The target is small ribosomal subunit protein uS5 from Gammaproteobacteria, or possibly one domain of it.

Target sequence: MEFIEKLISIKRVSKTVKGGRIFSFSSLTVVGNQNGKVGFGYGKSKEAPISIQKSINNAYKNIIDIYINSNKSIYYESYGKYIKSKVLIKPSKGTGIIAGNTVRLIFQLSGIKNIITKIYGSTNPINVVKATIIAIKKIKSIQYLSRKRNKNIKYLLINK

Starting minibinder sequence: SQELIELAADLIRQARQMIRELKAEIRENQGYRVLVRSLRELLREHQASLRRSQRWYRDFRAQ

Predicted starting complex, target first:
């Protein structure tokens, strides 16, 4: 599966130094193969195009797995927090990706088709992406959970 | 459900805030052509997100 790259955020950043202000550009990019792999990266440069390219390069170094169920959703709900940003993600069926643009891009590029997400606190894009990644990382495959607990995977799927 | 209605309302508010911030950044950075082009693309994406959230709000209320 081919990777797709999407810009999440770009801004001009200023810094006060002796003699005045200098400016740089900060970019955040997500990459994903729409088949369970997604990554994000941050880039900073004196020129905007270079900051974008750096964010793309960095995103490819930070690829993680997301485990997709038969409904093209996550297996169970999860919660992630980074600084003042808190993200709750919940499995769903037939809903599409119910999310704001920042979180939607992450799941769209991961191959998720159905998910419900809610952001609490700060909506700063960098912090929201990091909180979302933390939530994703907490979700392990059913095969992994079964092996870890020495339980039959069938029991885990039909429990409750 | 009431929970989904409240979620859609939150998403509308958040999208409107992002749109205001992007418009302000575009105005403040007119001399930076690549930055402004990128910000305008992001603005269009957030405007589309607002329309999706408004549709969700209406649909969830109709249930």
């Amino acid at each position: 599966m081919e990777f797709i790259e999407k810009l999440i955020s770009i801004k001009r950043v200023s810094k006060t130094v002796k003699g005045g202000r200098i400016f740089s550009f900060s970019s955040l990019t997500v990459v994903g193969n729409q088949n369970g792999k997604v990554g994000f990266g941050y880039g900073k440069s004196k020129e905007a195009p270079i900051s974008i390219q750096k964010s793309i390069n960095n995103a490819y170094k930070n690829i993680i797995d997301i485990y997709i169920n038969s409904n093209k959703s996550i297996y169970y709900e999860s919660y992630g927090k980074y600084i003042k940003s808190k993200v709750l993600i919940k499995p769903s069926k037939g809903t599409g990706i119910i999310a704001g643009n920042t979180v939607r891009l992450i799941f769209q590029l991961s191959g998720i088709k159905n998910i419900i997400t809610k952001i609490y606190g700060s909506t700063n894009p960098i912090n929201v992406v990091k909180a979302t990644i933390i939530a994703i990382k907490k979700i392990k495959s059913i095969q992994y959970l079964s092996r870890k607990r020495n339980k039959n995977i069938k029991y885990l799927l039909i429990n409750k | 459900s009431q929970e989904l209605i409240e979620l859609a309302a939150d998403l509308i508010r958040q999208a409107r805030q992002m749109i205001r911030e992007l418009k302000a950044e575009i105005r403040e950075n007119q001399g930076y052509r690549v930055l402004v082009r990128s910000l305008r693309e992001l603005l269009r994406e957030h405007q589309a997100s607002l329309r999706r959230s408004q549709r969700w709000y209406r649909d969830f209320r109709a249930q």

All structures and outcomes are computed rather than measured, with each effect inferred by comparing predicted interfaces.

## Trial 1: positions 7 and 42

The starting design, the first baseline, receives p.Leu7Glu and p.Leu42Tyr. Binder Leu7, in helix 1, packs against target Ile98 and Lys118, while Leu42, in helix 2, lies on target strand residues Leu7, Ile8 and Ser9. If both mutations are applied, predicted binding falls sharply. No reliable pose emerges, and the pair is discarded. Either the added charge or the bulkier ring could disrupt a largely nonpolar contact.

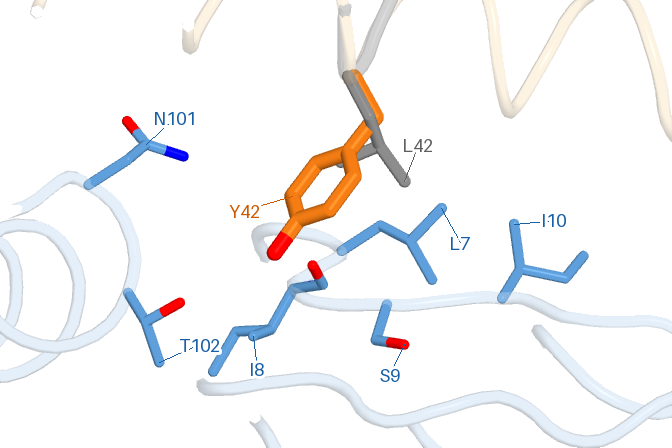
p.Leu42Tyr overlaid on the baseline pose near target Leu7, Ile8 and Ser9, with the old side chain gray, the new orange and the target blue. Only one of the repeated predictions is pictured each time, with dashes for its possible hydrogen bonds; a bond that most other predictions lack is treated as absent in the text.

## Trial 2: position 14

The mutation p.Gln14Leu replaces a helix 1 glutamine that rests on Thr123 in a target loop. The variant is predicted to perform far worse than the baseline and is dropped. It cannot be placed with confidence, which suggests that the polar amide suits this site better than a branched hydrocarbon.

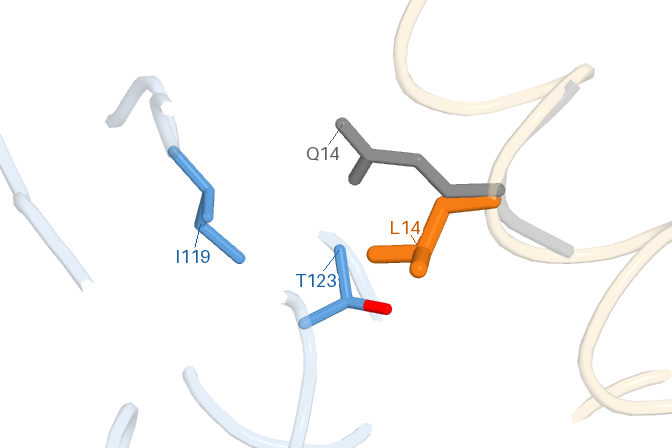
p.Gln14Leu overlaid on the baseline pose beside target Ile119 and Thr123.

## Trial 3: positions 11, 32 and 35

This trial combines p.Leu11Gln, p.Tyr32Gln and p.Leu35Met. Leu11, in helix 1, touches target Ala99. Tyr32, in the binder's loop, packs on target Arg12 and Phe25 and hydrogen-bonds to the arginine. Leu35, in helix 2, meets target Ile10 and Phe25. The predicted result is a large improvement, and the variant becomes the baseline.

Gln11 still touches Ala99, Gln32 retains only Phe25, and Met35 extends its contacts to target Lys11 and Arg12. Binder His46 gains a hydrogen bond to target Asn101, and binder Ser49 packs against the same residue. The broader contacts may help, but no single mutation can be credited.

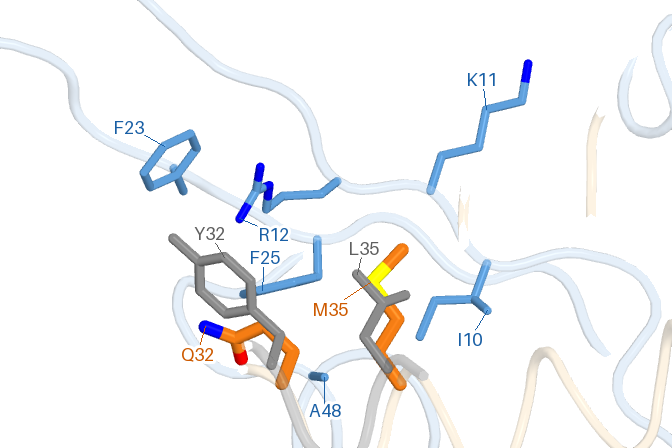
p.Leu35Met and p.Tyr32Gln near target Ile10, Lys11, Arg12 and Phe25.

## Trial 4: position 32

The mutation p.Gln32Tyr restores the original loop residue, replacing a glutamine that touches only target Phe25. With this change, the modelled interaction is reinforced, and tyrosine is carried forward. It packs on both Arg12 and Phe25, while binder Glu25 gains contact with target Lys11. An aromatic ring probably suits the flat faces of arginine and phenylalanine.

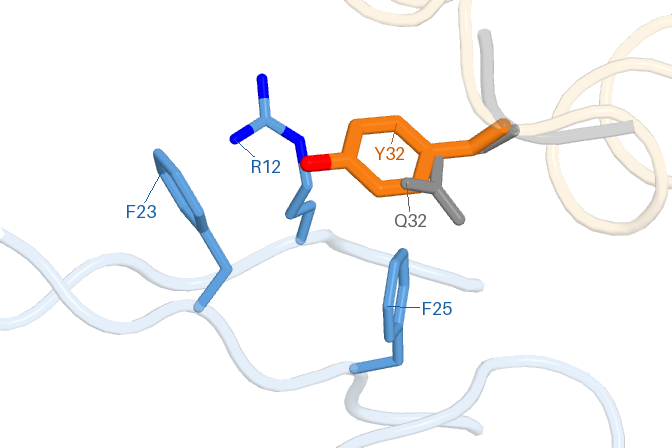
p.Gln32Tyr beside target Arg12, Phe23 and Phe25.

## Trial 5: positions 11 and 18

Helix 1 receives p.Gln11Leu and p.Met18Lys. Gln11 contacts target Ala99, whereas Met18 only grazes target Thr123 and Pro125. When both are applied, predicted binding goes up, and both enter the baseline.

The new residues keep the same partners, and binder Ser49 loses its contacts with target Asn101, so the contacts do not explain the gain. Leucine may better match the nonpolar Ala99, or lysine may suit the edge of the interface.

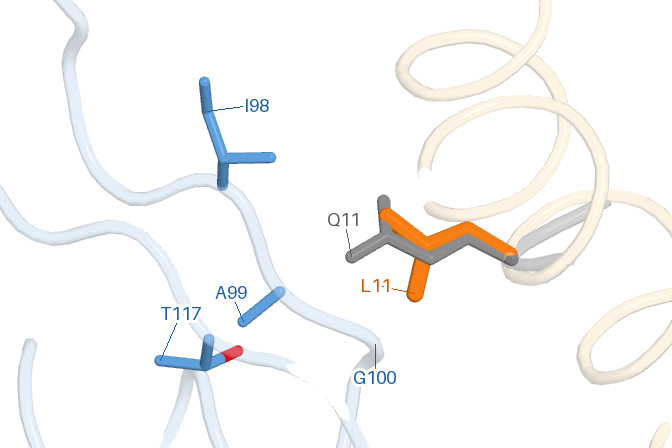
p.Gln11Leu among target Ile98, Ala99, Gly100 and Thr117.

## Trial 6: positions 25 and 45

The mutations p.Glu25Asp in helix 1 and p.Glu45Met in helix 2 replace glutamates that form salt bridges with target Lys11 and Lys6, respectively. The variant is predicted to perform on par with the baseline and is not adopted. Asp25 keeps its bridge, while Met45 instead packs on target Asn101 and Leu105, and binder Leu42 picks up target Ser9. The new packing may offset the lost charge pair.

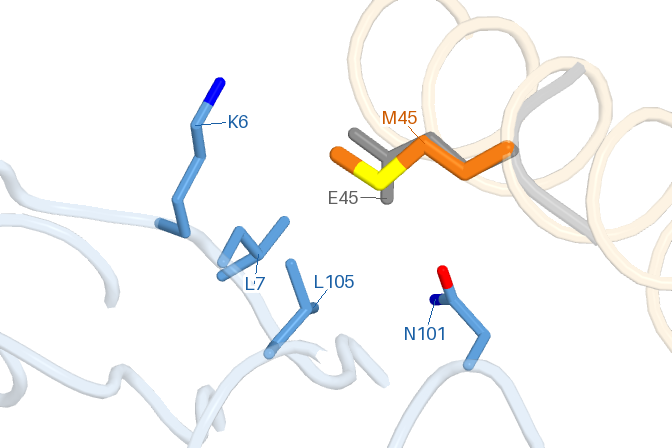
p.Glu45Met near target Lys6, Asn101 and Leu105.

## Trial 7: positions 11, 25 and 42

Here p.Leu11Asp and p.Leu42Lys replace leucines lying on target Ala99 and on target Leu7 and Ile8, respectively, while p.Glu25Arg replaces the partner of target Lys11. In the prediction, this is a major setback, and the baseline stands. No dependable pose is found. Charges on two nonpolar patches and repulsion from Lys11 are all plausible causes.

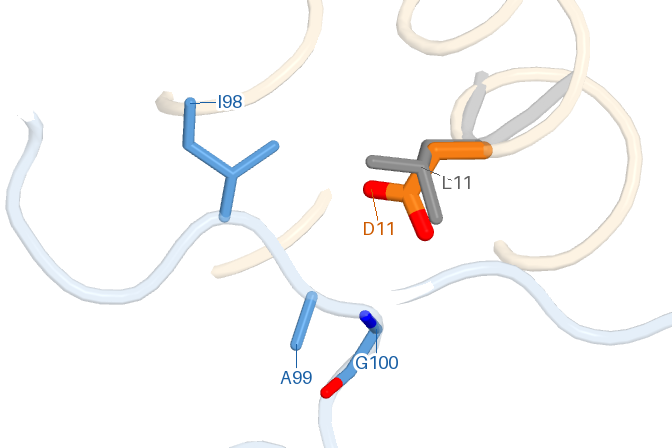
p.Leu11Asp overlaid on the baseline pose near target Ile98, Ala99 and Gly100.

## Trial 8: positions 18, 28 and 29

Helix 1 takes p.Lys18Met, p.Glu28Asp and p.Asn29Arg. Lys18 brushes target Thr123 and Pro125, while Asn29 and the backbone of Glu28 hydrogen-bond to target Arg12. Under these mutations, the computed interaction is severely undermined, and none is kept.

Met18 and Asp28 make no stable contact, and Arg29 lies against the like-charged Arg12. Binder Glu25 loses its salt bridge, although binder Tyr32 and Glu45 gain hydrogen bonds to target Arg12 and Asn101. Repulsion and lost polar contacts probably outweigh these additions.

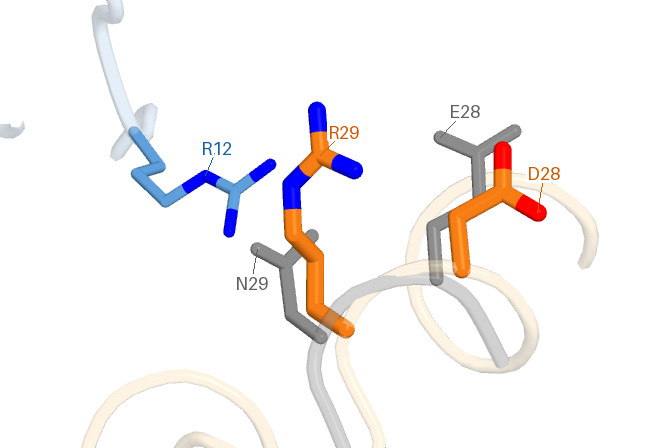
p.Asn29Arg and p.Glu28Asp beside target Arg12.

## Trial 9: positions 18, 38 and 39

This variant carries p.Lys18Gly, p.Ser38Gly and p.Leu39Trp. Lys18 skims target Thr123 and Pro125. In helix 2, Ser38 lightly touches target Leu7, Ile10 and Ile52, and Leu39 packs on Ile10. With all three applied, predicted binding drops steeply, so the baseline remains.

Neither glycine holds a contact. Trp39 packs on Ile10 and hydrogen-bonds to its backbone, and binder Met35 reaches target Ala48, but the salt bridge to target Lys11 disappears. The glycines may weaken both helices, or tryptophan may shift the fit.

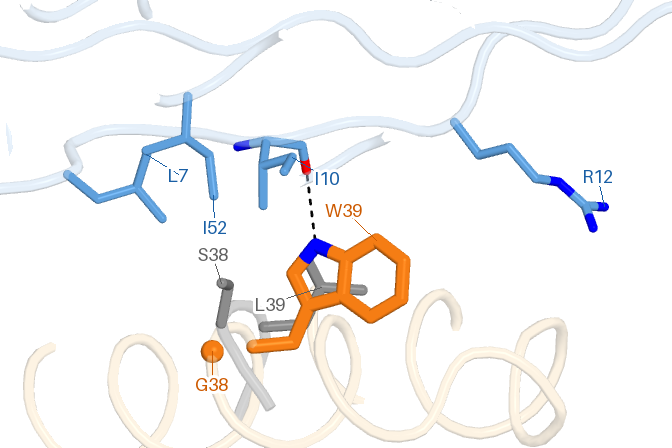
p.Leu39Trp and p.Ser38Gly near target Leu7, Ile10, Arg12 and Ile52.

## Trial 10: position 35

The reversion p.Met35Leu replaces the methionine spanning target Ile10, Lys11, Arg12 and Phe25. The variant's predicted performance matches the baseline's, and methionine stays. Leu35 keeps all these partners except Arg12, while binder Glu25 loses its salt bridge and binder Leu42 gains target Ser9. Either hydrophobic residue appears adequate, so methionine alone is unlikely to explain the gain in trial 3.

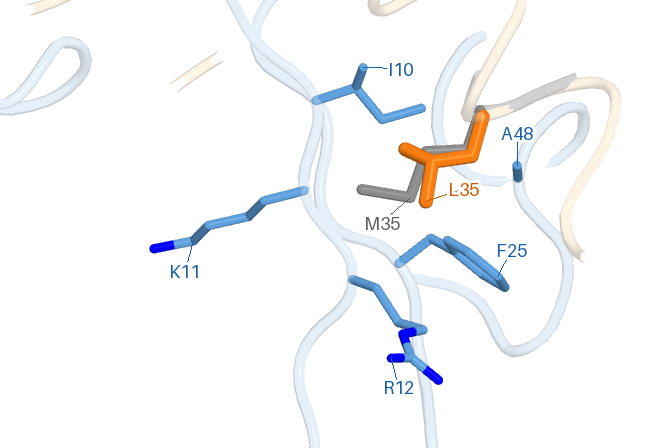
p.Met35Leu among target Ile10, Lys11, Arg12 and Phe25.

## Trial 11: positions 11, 14 and 35

The mutations p.Leu11Ala, p.Gln14His and p.Met35Arg alter residues that contact, in turn, target Ala99, Thr123 and the patch around Ile10 and Phe25. The computed outcome is a severe setback, and all three are rejected. The pose becomes uncertain. Arginine could repel target Lys11 and Arg12, although reduced packing from alanine or a poorly fitting histidine may also matter.

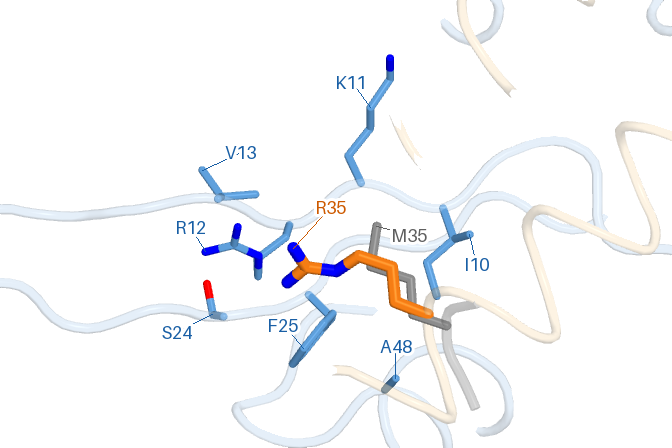
p.Met35Arg overlaid on the baseline pose near target Ile10, Lys11, Arg12 and Phe25.

## Trial 12: position 35

The single mutation p.Met35Gln puts an amide in place of the methionine lying on target Ile10, Lys11, Arg12 and Phe25. As a result, the predicted interaction is greatly weakened, and methionine is retained. No credible pose is obtained. Since glutamine is similar in size and leucine is tolerated, the site probably needs a hydrophobic side chain.

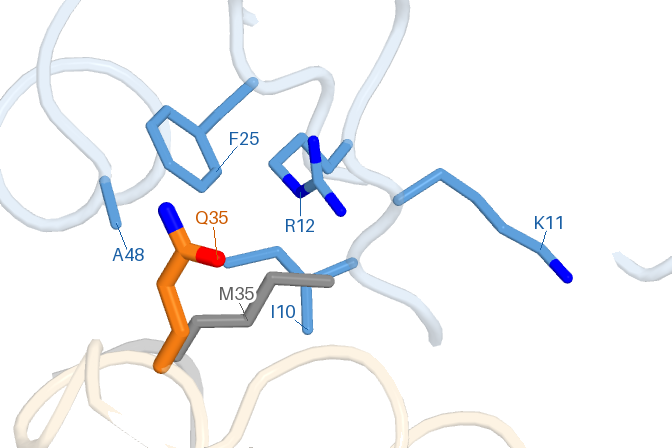
p.Met35Gln overlaid on the baseline pose near target Ile10, Arg12 and Phe25.

## Trial 13: position 32

The mutation p.Tyr32Asp exchanges the ring resting on target Arg12 and Phe25 for a short acidic side chain. If it is applied, binding is expected to fall markedly, so it is set aside. The variant has no well-defined pose. Aspartate could in principle pair with Arg12, but it probably covers Phe25 poorly.

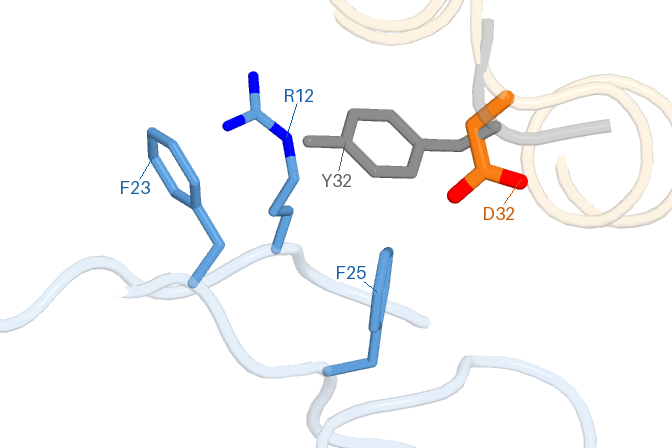
p.Tyr32Asp overlaid on the baseline pose beside target Arg12, Phe23 and Phe25.

## Trial 14: positions 7, 11 and 52

This trial joins p.Leu7Asp, p.Leu11Arg and p.Arg52Gln. Binder Leu7 touches target Ile98 and Lys118, Leu11 touches target Ala99, and Arg52, in helix 2, packs on target Arg104 despite their shared charge. The variant is predicted to fare much worse than the baseline and is discarded.

Asp7 forms a salt bridge with Lys118 but leaves Ile98, Arg11 trades Ala99 for a hydrogen bond to the backbone of target Thr117, and Gln52 has no lasting contact. The new polar bonds apparently cannot replace the lost packing.

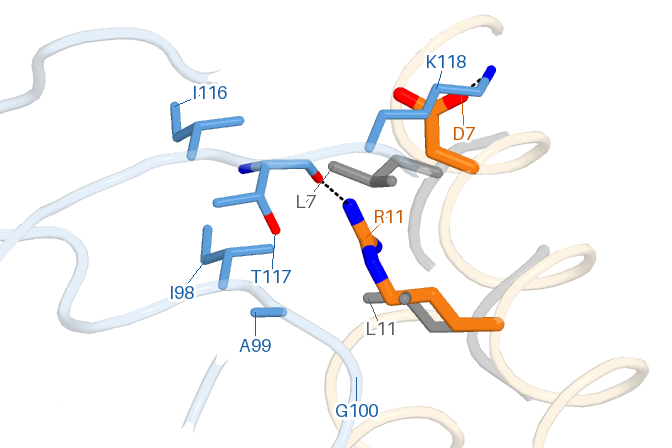
p.Leu11Arg and p.Leu7Asp near target Ile98, Ala99, Thr117 and Lys118.

## Trial 15: positions 7, 35 and 45

The mutations are p.Leu7Phe, p.Met35Arg and p.Glu45Met. The old residues respectively contact target Ile98 and Lys118, cover the patch around target Ile10 and Phe25, and pair with target Lys6. The prediction shows a large setback, leaving the baseline unchanged. No trustworthy pose results. Arg35 is a likely contributor, given the effect of glutamine there and the tolerance of Met45 in trial 6, but Phe7 may also be too bulky.

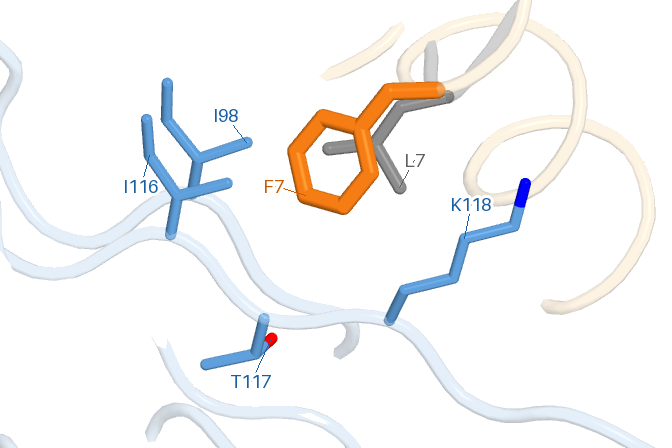
p.Leu7Phe overlaid on the baseline pose near target Ile98, Thr117 and Lys118.

## Trial 16: position 32

The mutation p.Tyr32Leu puts an aliphatic residue where the ring meets target Arg12 and Phe25. Owing to this change, the modelled interaction is strongly undermined, and tyrosine stays.

Leu32 touches both of the same partners. Binder Leu42 exchanges target Ile8 for Ser9, Ser38 packs on target Ile10, and Ser49 hydrogen-bonds to the backbone of target Asn101. These contacts do not account for the loss, but with glutamine and aspartate also trailing tyrosine, the site appears to prefer an aromatic ring.

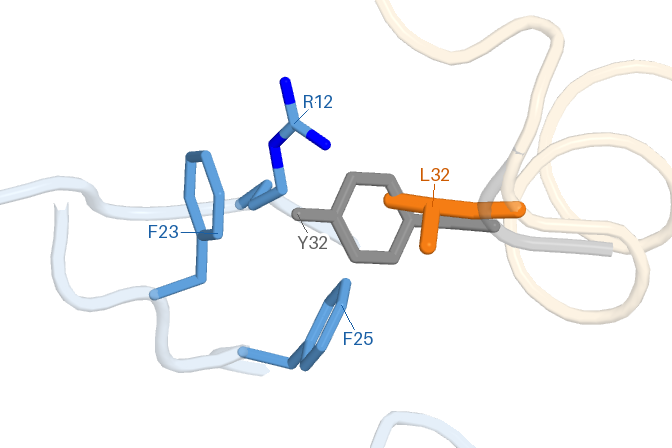
p.Tyr32Leu beside target Arg12, Phe23 and Phe25.

## What the predictions favor

The best design comes from trial 5. It has a confidently modelled interface and is predicted to bind far better than the start, although it differs only by p.Met18Lys and p.Leu35Met, and the contacts do not fully explain the gain.

Final sequence: SQELIELAADLIRQARQKIRELKAEIRENQGYRVMVRSLRELLREHQASLRRSQRWYRDFRAQ

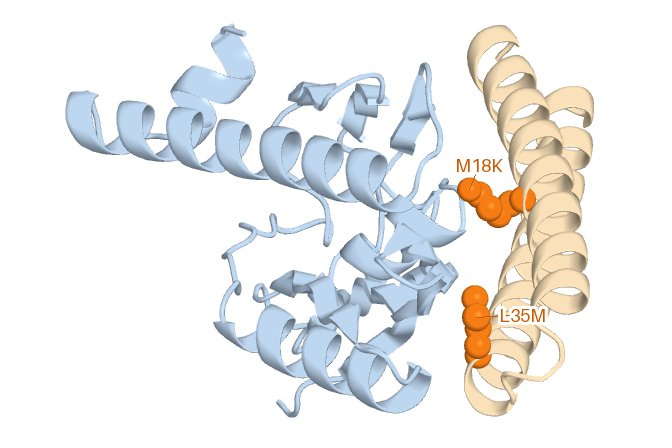
The final complex, with the target pale blue, the binder pale orange and side chains that differ from the start as orange spheres.

Single mutations give the clearest guidance. The predictions favor tyrosine at binder position 32 against target Arg12 and Phe25, methionine or leucine at 35 against Ile10 and Phe25, and glutamine over leucine at 14 against Thr123. Combined mutations more tentatively support leucines at 7, 11, 39 and 42, lysine at 18, an acid at 25 facing target Lys11, and Glu28 and Asn29 beside target Arg12. Position 45 accommodates glutamate or methionine. Binder Asp10, Val34, His46 and Trp56 also make contacts but remain untested.

The predictions argue against glutamine at 35 and leucine or aspartate at 32. With less certainty, they also disfavor charges on the hydrophobic patches, positive residues facing target Lys11 and Arg12, and glycines within the binder's helices.